# Designing a minibinder for a nucleotidyltransferase domain

How can a small protein grip a surface where hydrophobic side chains lie among charged ones? It must cover the nonpolar patches without burying a charge that has no partner. That was the problem posed by a largely helical site on a polymerase beta nucleotidyltransferase domain-containing protein from the Parcubacteria group.

Target sequence: MISVPLLSQEFAELASERGLVLGVLFGSQATGKTHAQSDIDIGFIAERRLGLREIAELQEELMTKTGYGNIELVDLKNAPPLLLKKVAEEGVLLYEQEVDLFNRFKVYSIKLYMEARPLYKLQGASIQSFIKRHA

Starting binder, 87 residues: SIEIFFKVLDGLFMGEEPSDEEIEEVRKELVSEGGAEAELRLMDEEALKDFLFITEIIRENGLFDDPEVLDEFIDAVEDEIEEVESQ

All structures and binding changes here were computed, and none was measured in the lab. Each step altered the working design, meaning the best binder so far, and was compared with it. Replacements always refer to the binder.

## 1. F6T and D10Y

In binder helix 1, F6 packed against target K111, M114 and E115. D10 formed a salt bridge with K111 and lay near the like-charged E115. In the prediction, the F6T/D10Y variant seemed to bind far less strongly than the working design, and it was dropped.

No reliable complex emerged. Losing either the ring or the charge pair could have been responsible.

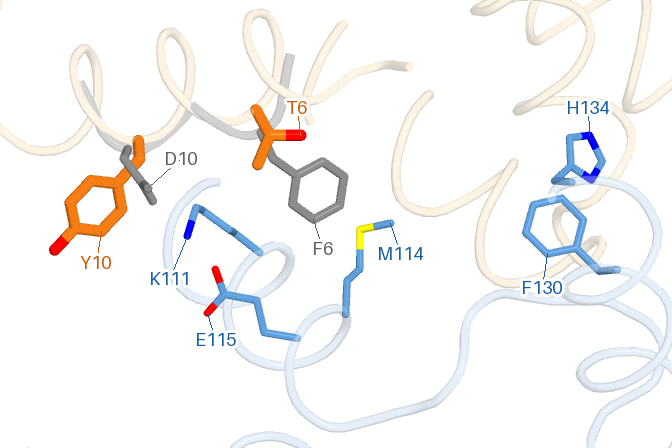
F6T and D10Y near target K111, M114 and E115, with old side chains gray, new ones orange and target residues blue. These views use one predicted model apiece and draw its polar contacts as dashes; the text goes by what most predictions agree on, which may be fewer bonds.

## 2. I57M

I57, in helix 4, rested against target N103, K106 and V107. For the binder carrying I57M, predicted association was favored, and it became the working design.

Methionine kept the same partners, while binder F53 lost target E89 and binder I54 lost target V107. These contacts did not explain the gain.

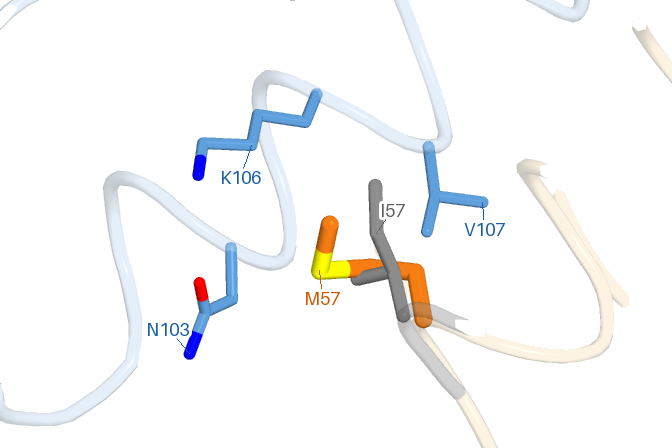
I57M beside target N103, K106 and V107.

## 3. R41S

R41, in helix 3, made a backbone hydrogen bond to target K121. Modelled binding was impaired by R41S, so arginine stayed.

Serine preserved that bond. Elsewhere some packing returned, but binder L12, F13 and D50 lost contact with target R104, F105 and I110, respectively. The cost may have been indirect.

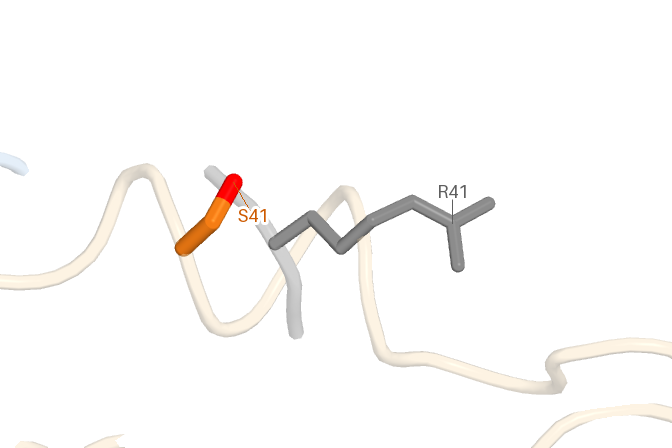
R41S, with no target residue close enough to be drawn.

## 4. F51M and A76L

F51, in helix 4, packed on target M114, whereas A76, in helix 5, had no stable target contact. The F51M/A76L variant was predicted to bind more strongly, and both replacements were carried forward.

M51 still met M114, and L76 made no lasting contact. Binder I54 traded target K111 for V107, and binder L63 lost target N103. Flexible methionine may have fitted better than a rigid ring, but this step could not separate the two replacements.

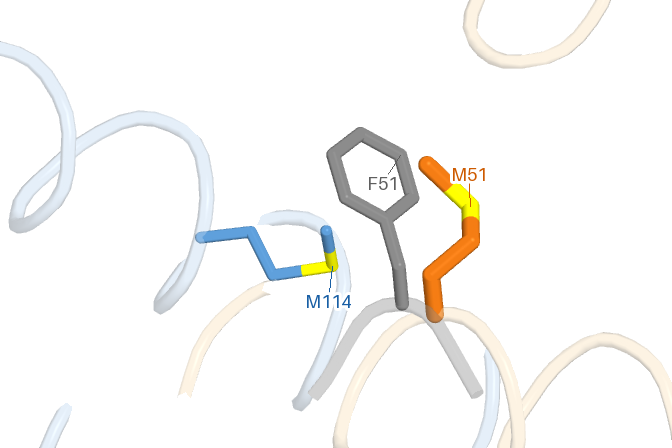
F51M beside target M114.

## 5. D50Q and N61S

In helix 4, D50 paired with target K85 and packed on I110 and M114, close to the like-charged E89. N61 packed against and hydrogen-bonded to target N103. With D50Q and N61S, computed association was strongly disfavored, and the pair was rejected.

The binder had no dependable placement. Glutamine lacks the charge for a salt bridge, and serine may have been too short to reach N103; either could have mattered.

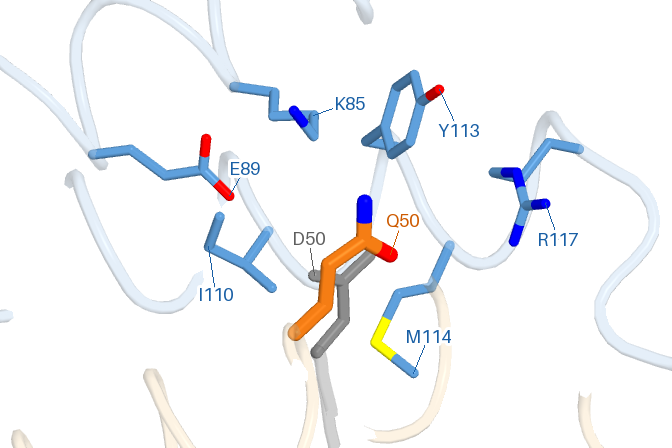
D50Q among target K85, E89, I110 and M114.

## 6. F6Q and N61Y

F6 lay against target K111, M114 and E115, and N61 hydrogen-bonded to target N103. Predicted binding was severely impaired in the F6Q/N61Y variant, which was discarded.

The complex could not be modelled with confidence. A polar amide replaced a hydrophobic ring and a bulky ring replaced a small amide, leaving two plausible causes.

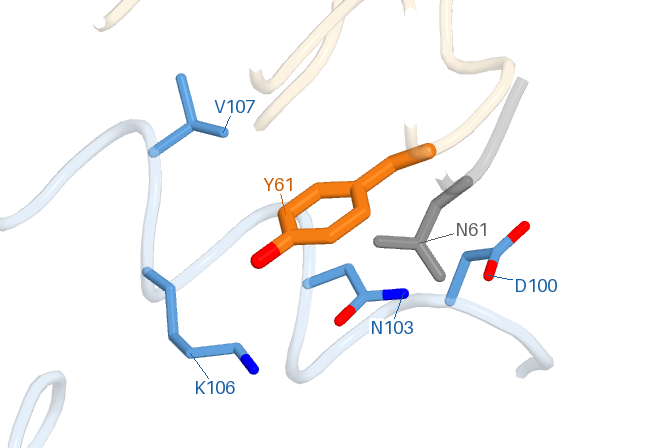
N61Y near target D100, N103, K106 and V107.

## 7. F6I

Here F6, packed on target K111, M114 and E115, was replaced alone. The F6I variant appeared to bind far less strongly in the model, so phenylalanine remained.

Again no trustworthy arrangement was found. Isoleucine is also hydrophobic, so the site probably needed the ring's size or flat shape. Losing F6 might therefore have been enough to account for steps 1 and 6.

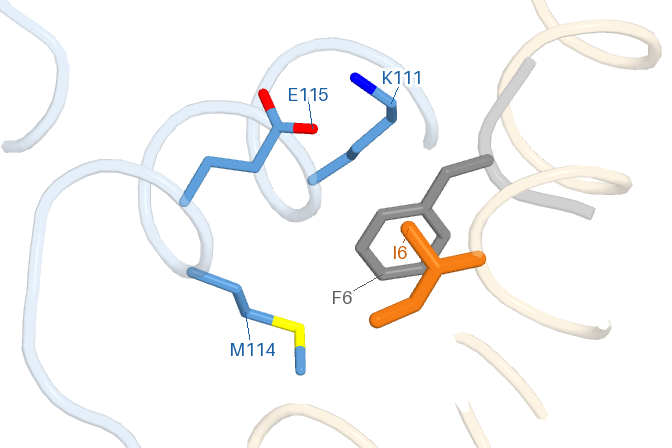
F6I beside target K111, M114 and E115.

## 8. M57I

M57 touched target N103, K106 and V107, and M57I restored the starting residue. Predicted association was favored, making this the working design.

Isoleucine kept those partners. Binder F53 regained target E89, while N61 stopped packing on target N103. The opposite replacement had helped in step 2, before M51 and L76 arrived, so the preference may have depended on the surrounding sequence. The contacts offered no clear explanation.

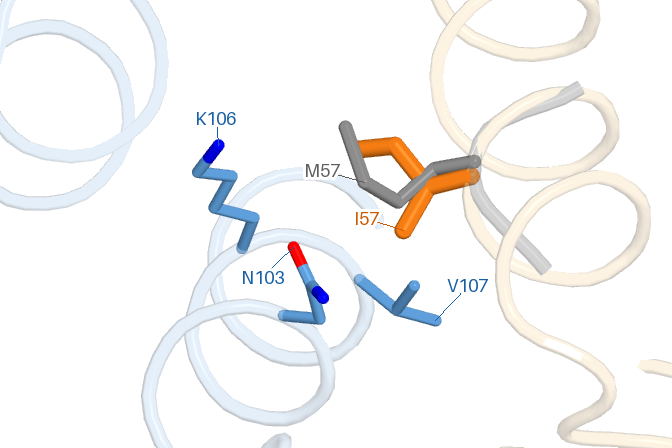
M57I against target N103, K106 and V107.

## 9. M51F

M51 packed on target M114, and M51F restored the ring while leaving L76 in place. Computed binding was greatly impaired, and methionine was retained.

F51 still touched M114, and binder E39, L42 and M43 even gained contacts with target Y120. This comparison isolated position 51 and supported methionine's part in step 4, perhaps because its flexible chain adapted better to M114.

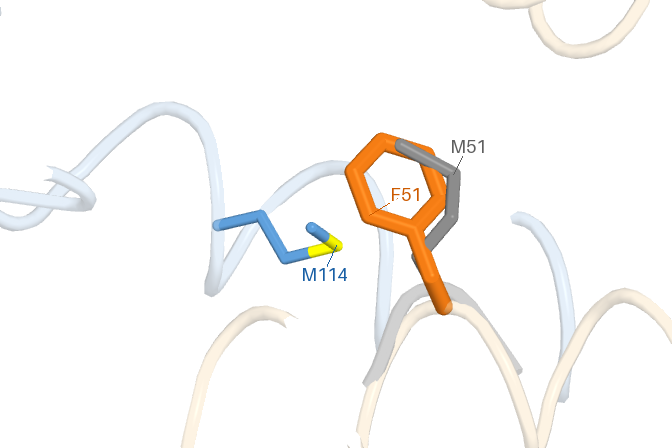
M51F next to target M114.

## 10. E39K

E39, in helix 3, had no persistent target contact in the working design. The E39K variant was expected to bind about as strongly and was not adopted.

Lysine found no partner either, which probably explained why reversing the charge mattered so little. Binder F53 lost target E89 without evident cost.

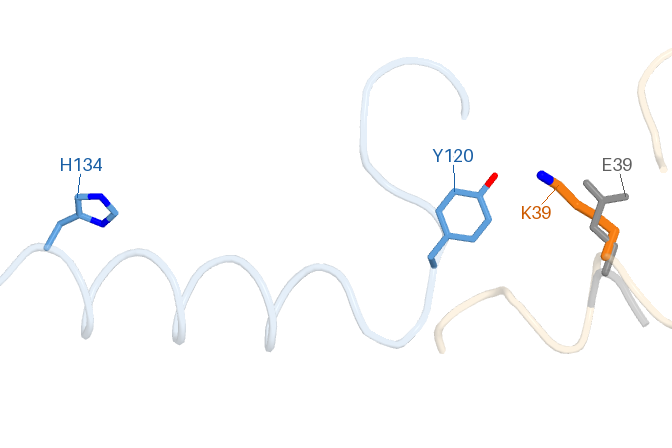
E39K with target Y120 and H134.

## 11. E46S and I57F

E46, in helix 4, formed salt bridges with target K85 and R117 and hydrogen-bonded to Y113, also packing on Y113 and R117. I57 met target N103, K106 and V107. For the binder carrying E46S and I57F, modelled association was heavily disfavored, and neither was kept.

No credible complex was obtained. Lost charge pairing or crowding by the new ring could each have contributed.

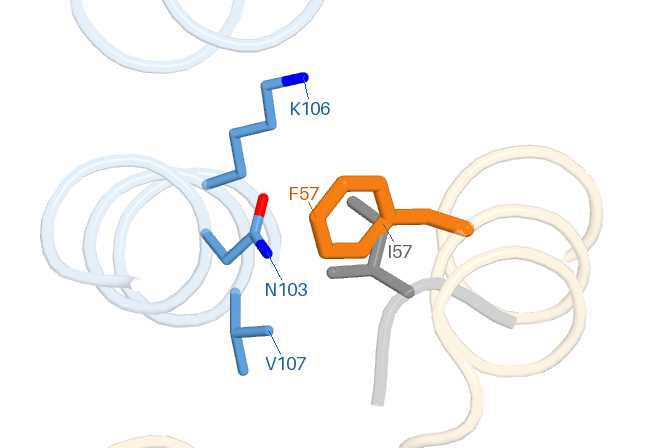
I57F beside target N103, K106 and V107.

## 12. L42I

L42, in helix 3, had no steady hold on the target. Predicted binding was essentially unchanged by L42I, and leucine stayed.

Isoleucine reached target Y120, but this peripheral packing apparently added little.

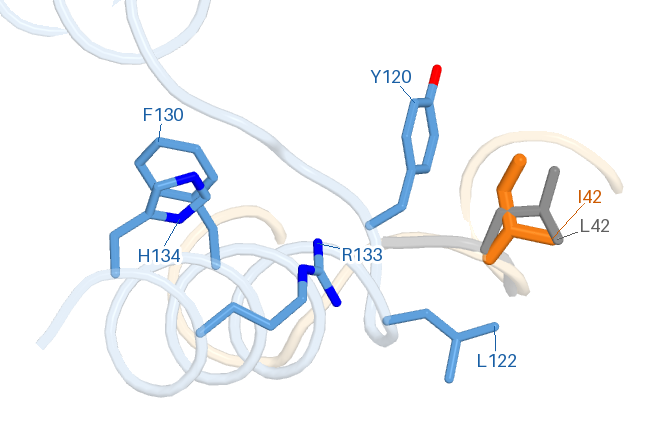
L42I near target Y120 and L122.

## 13. L42I and E85Q

Neither L42 nor the binder's E85, in helix 5, consistently touched the target. The L42I/E85Q variant seemed, by computation, to bind about as strongly, so the working design stood.

This time I42 packed on target L122, while Q85 had no regular partner. The shifting contact suggested that position 42 had no well-defined pocket.

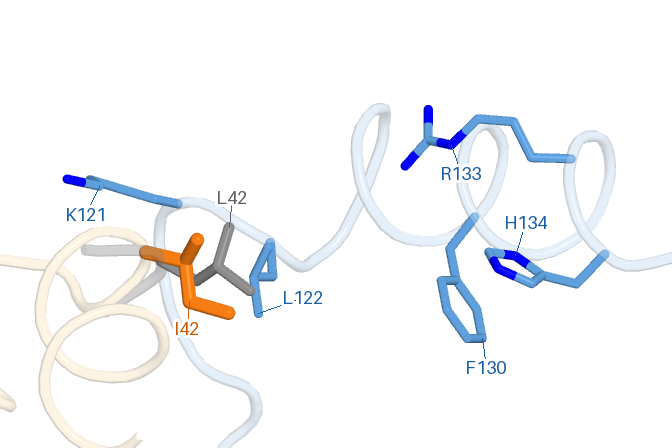
L42I near target K121 and L122.

## 14. E46S

E46, which engaged target K85, Y113 and R117, was now replaced alone. Predicted association was on par with the working design, and glutamate was retained.

Serine gave up the salt bridges but hydrogen-bonded to R117. Binder L42 gained packing on target Y120, and N61 on target N103. Exposed salt bridges compete with water, which may explain why these were dispensable. The result pointed to I57F, alone or in combination, as the trouble in step 11.

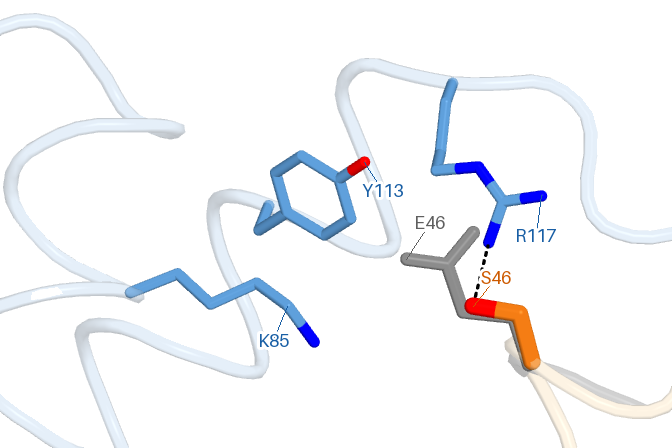
E46S among target K85, Y113 and R117.

## 15. L12E and L42K

L12, in helix 1, made a backbone hydrogen bond to target R104, while L42 lacked a stable partner. Modelled binding was impaired by L12E with L42K, and both were dropped.

Neither new residue held a target contact. Binder L9 lost packing on target K111 and E46 on target Y113, although N61 regained it on N103. Putting charges in place of leucines may have disturbed the binder's own packing, but their effects were not separated.

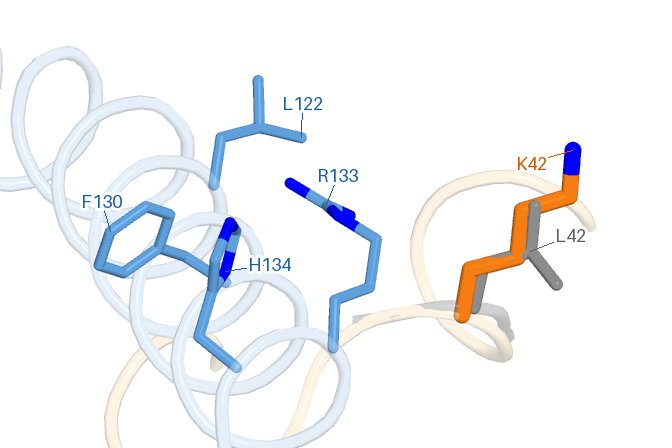
L42K with target L122, F130, R133 and H134.

## 16. L42I and T55L

Neither L42 nor T55, in helix 4, made lasting contact with the target. The L42I/T55L variant was predicted to bind less strongly and was set aside.

I42 packed on target Y120 and made a backbone hydrogen bond with K121. Binder E39 and M43 also reached Y120, while L55 had no steady partner. Since L42I alone had been neutral, T55L was the likelier cause, though the contacts did not show why.

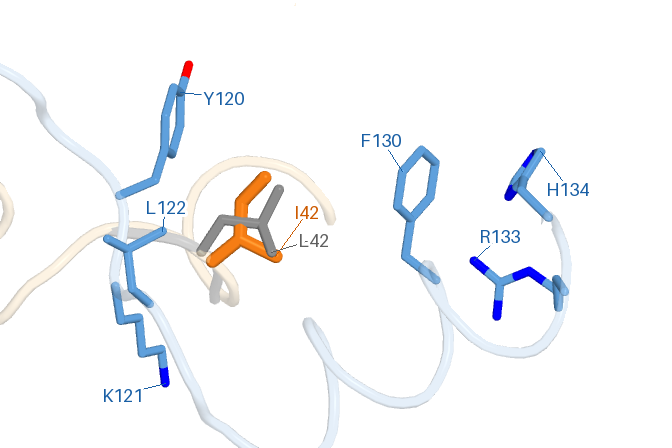
L42I near target Y120, K121 and L122.

## What this target wants from a binder

The best design came from step 8. It differed from the start only by F51M and A76L, and its confidently modelled complex was predicted to bind far better.

Final binder: SIEIFFKVLDGLFMGEEPSDEEIEEVRKELVSEGGAEAELRLMDEEALKDMLFITEIIRENGLFDDPEVLDEFIDLVEDEIEEVESQ

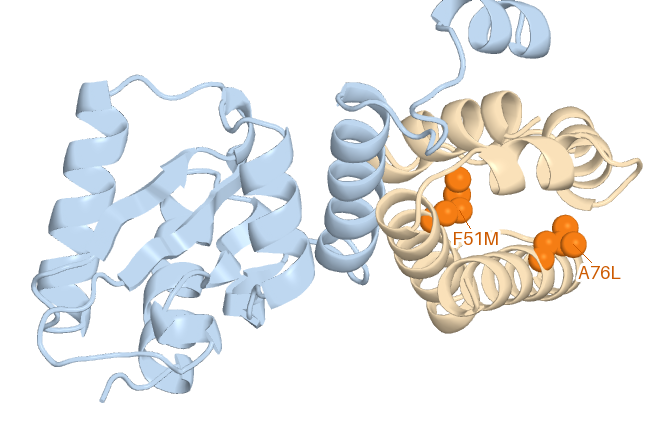
The final complex, with the target pale blue, the binder pale orange and the side chains that differ from the start as orange spheres.

The predictions favored an interface carried by binder helices 1 and 4. They favored phenylalanine at position 6 against target K111, M114 and E115, flexible methionine at 51 against M114, and isoleucine at 57 against N103, K106 and V107, although that last preference varied with context. Binder L9, F13, F53, I54 and I58 supplied further hydrophobic packing around target V107, Y108 and I110, but were never varied.

Among the polar contacts, binder D10 paired with target K111, D50 with K85, and N61 with N103. Keeping these is prudent, though each was changed only alongside another residue. Position 46 accepted serine as well as glutamate.

The predictions argued against removing the ring at 6, restoring one at 51, or shortening R41 to serine, and less certainly against a ring at 57, leucine at 55, or charges at both 12 and 42. Extra contacts from helix 3 to target Y120 brought no predicted gain in binding.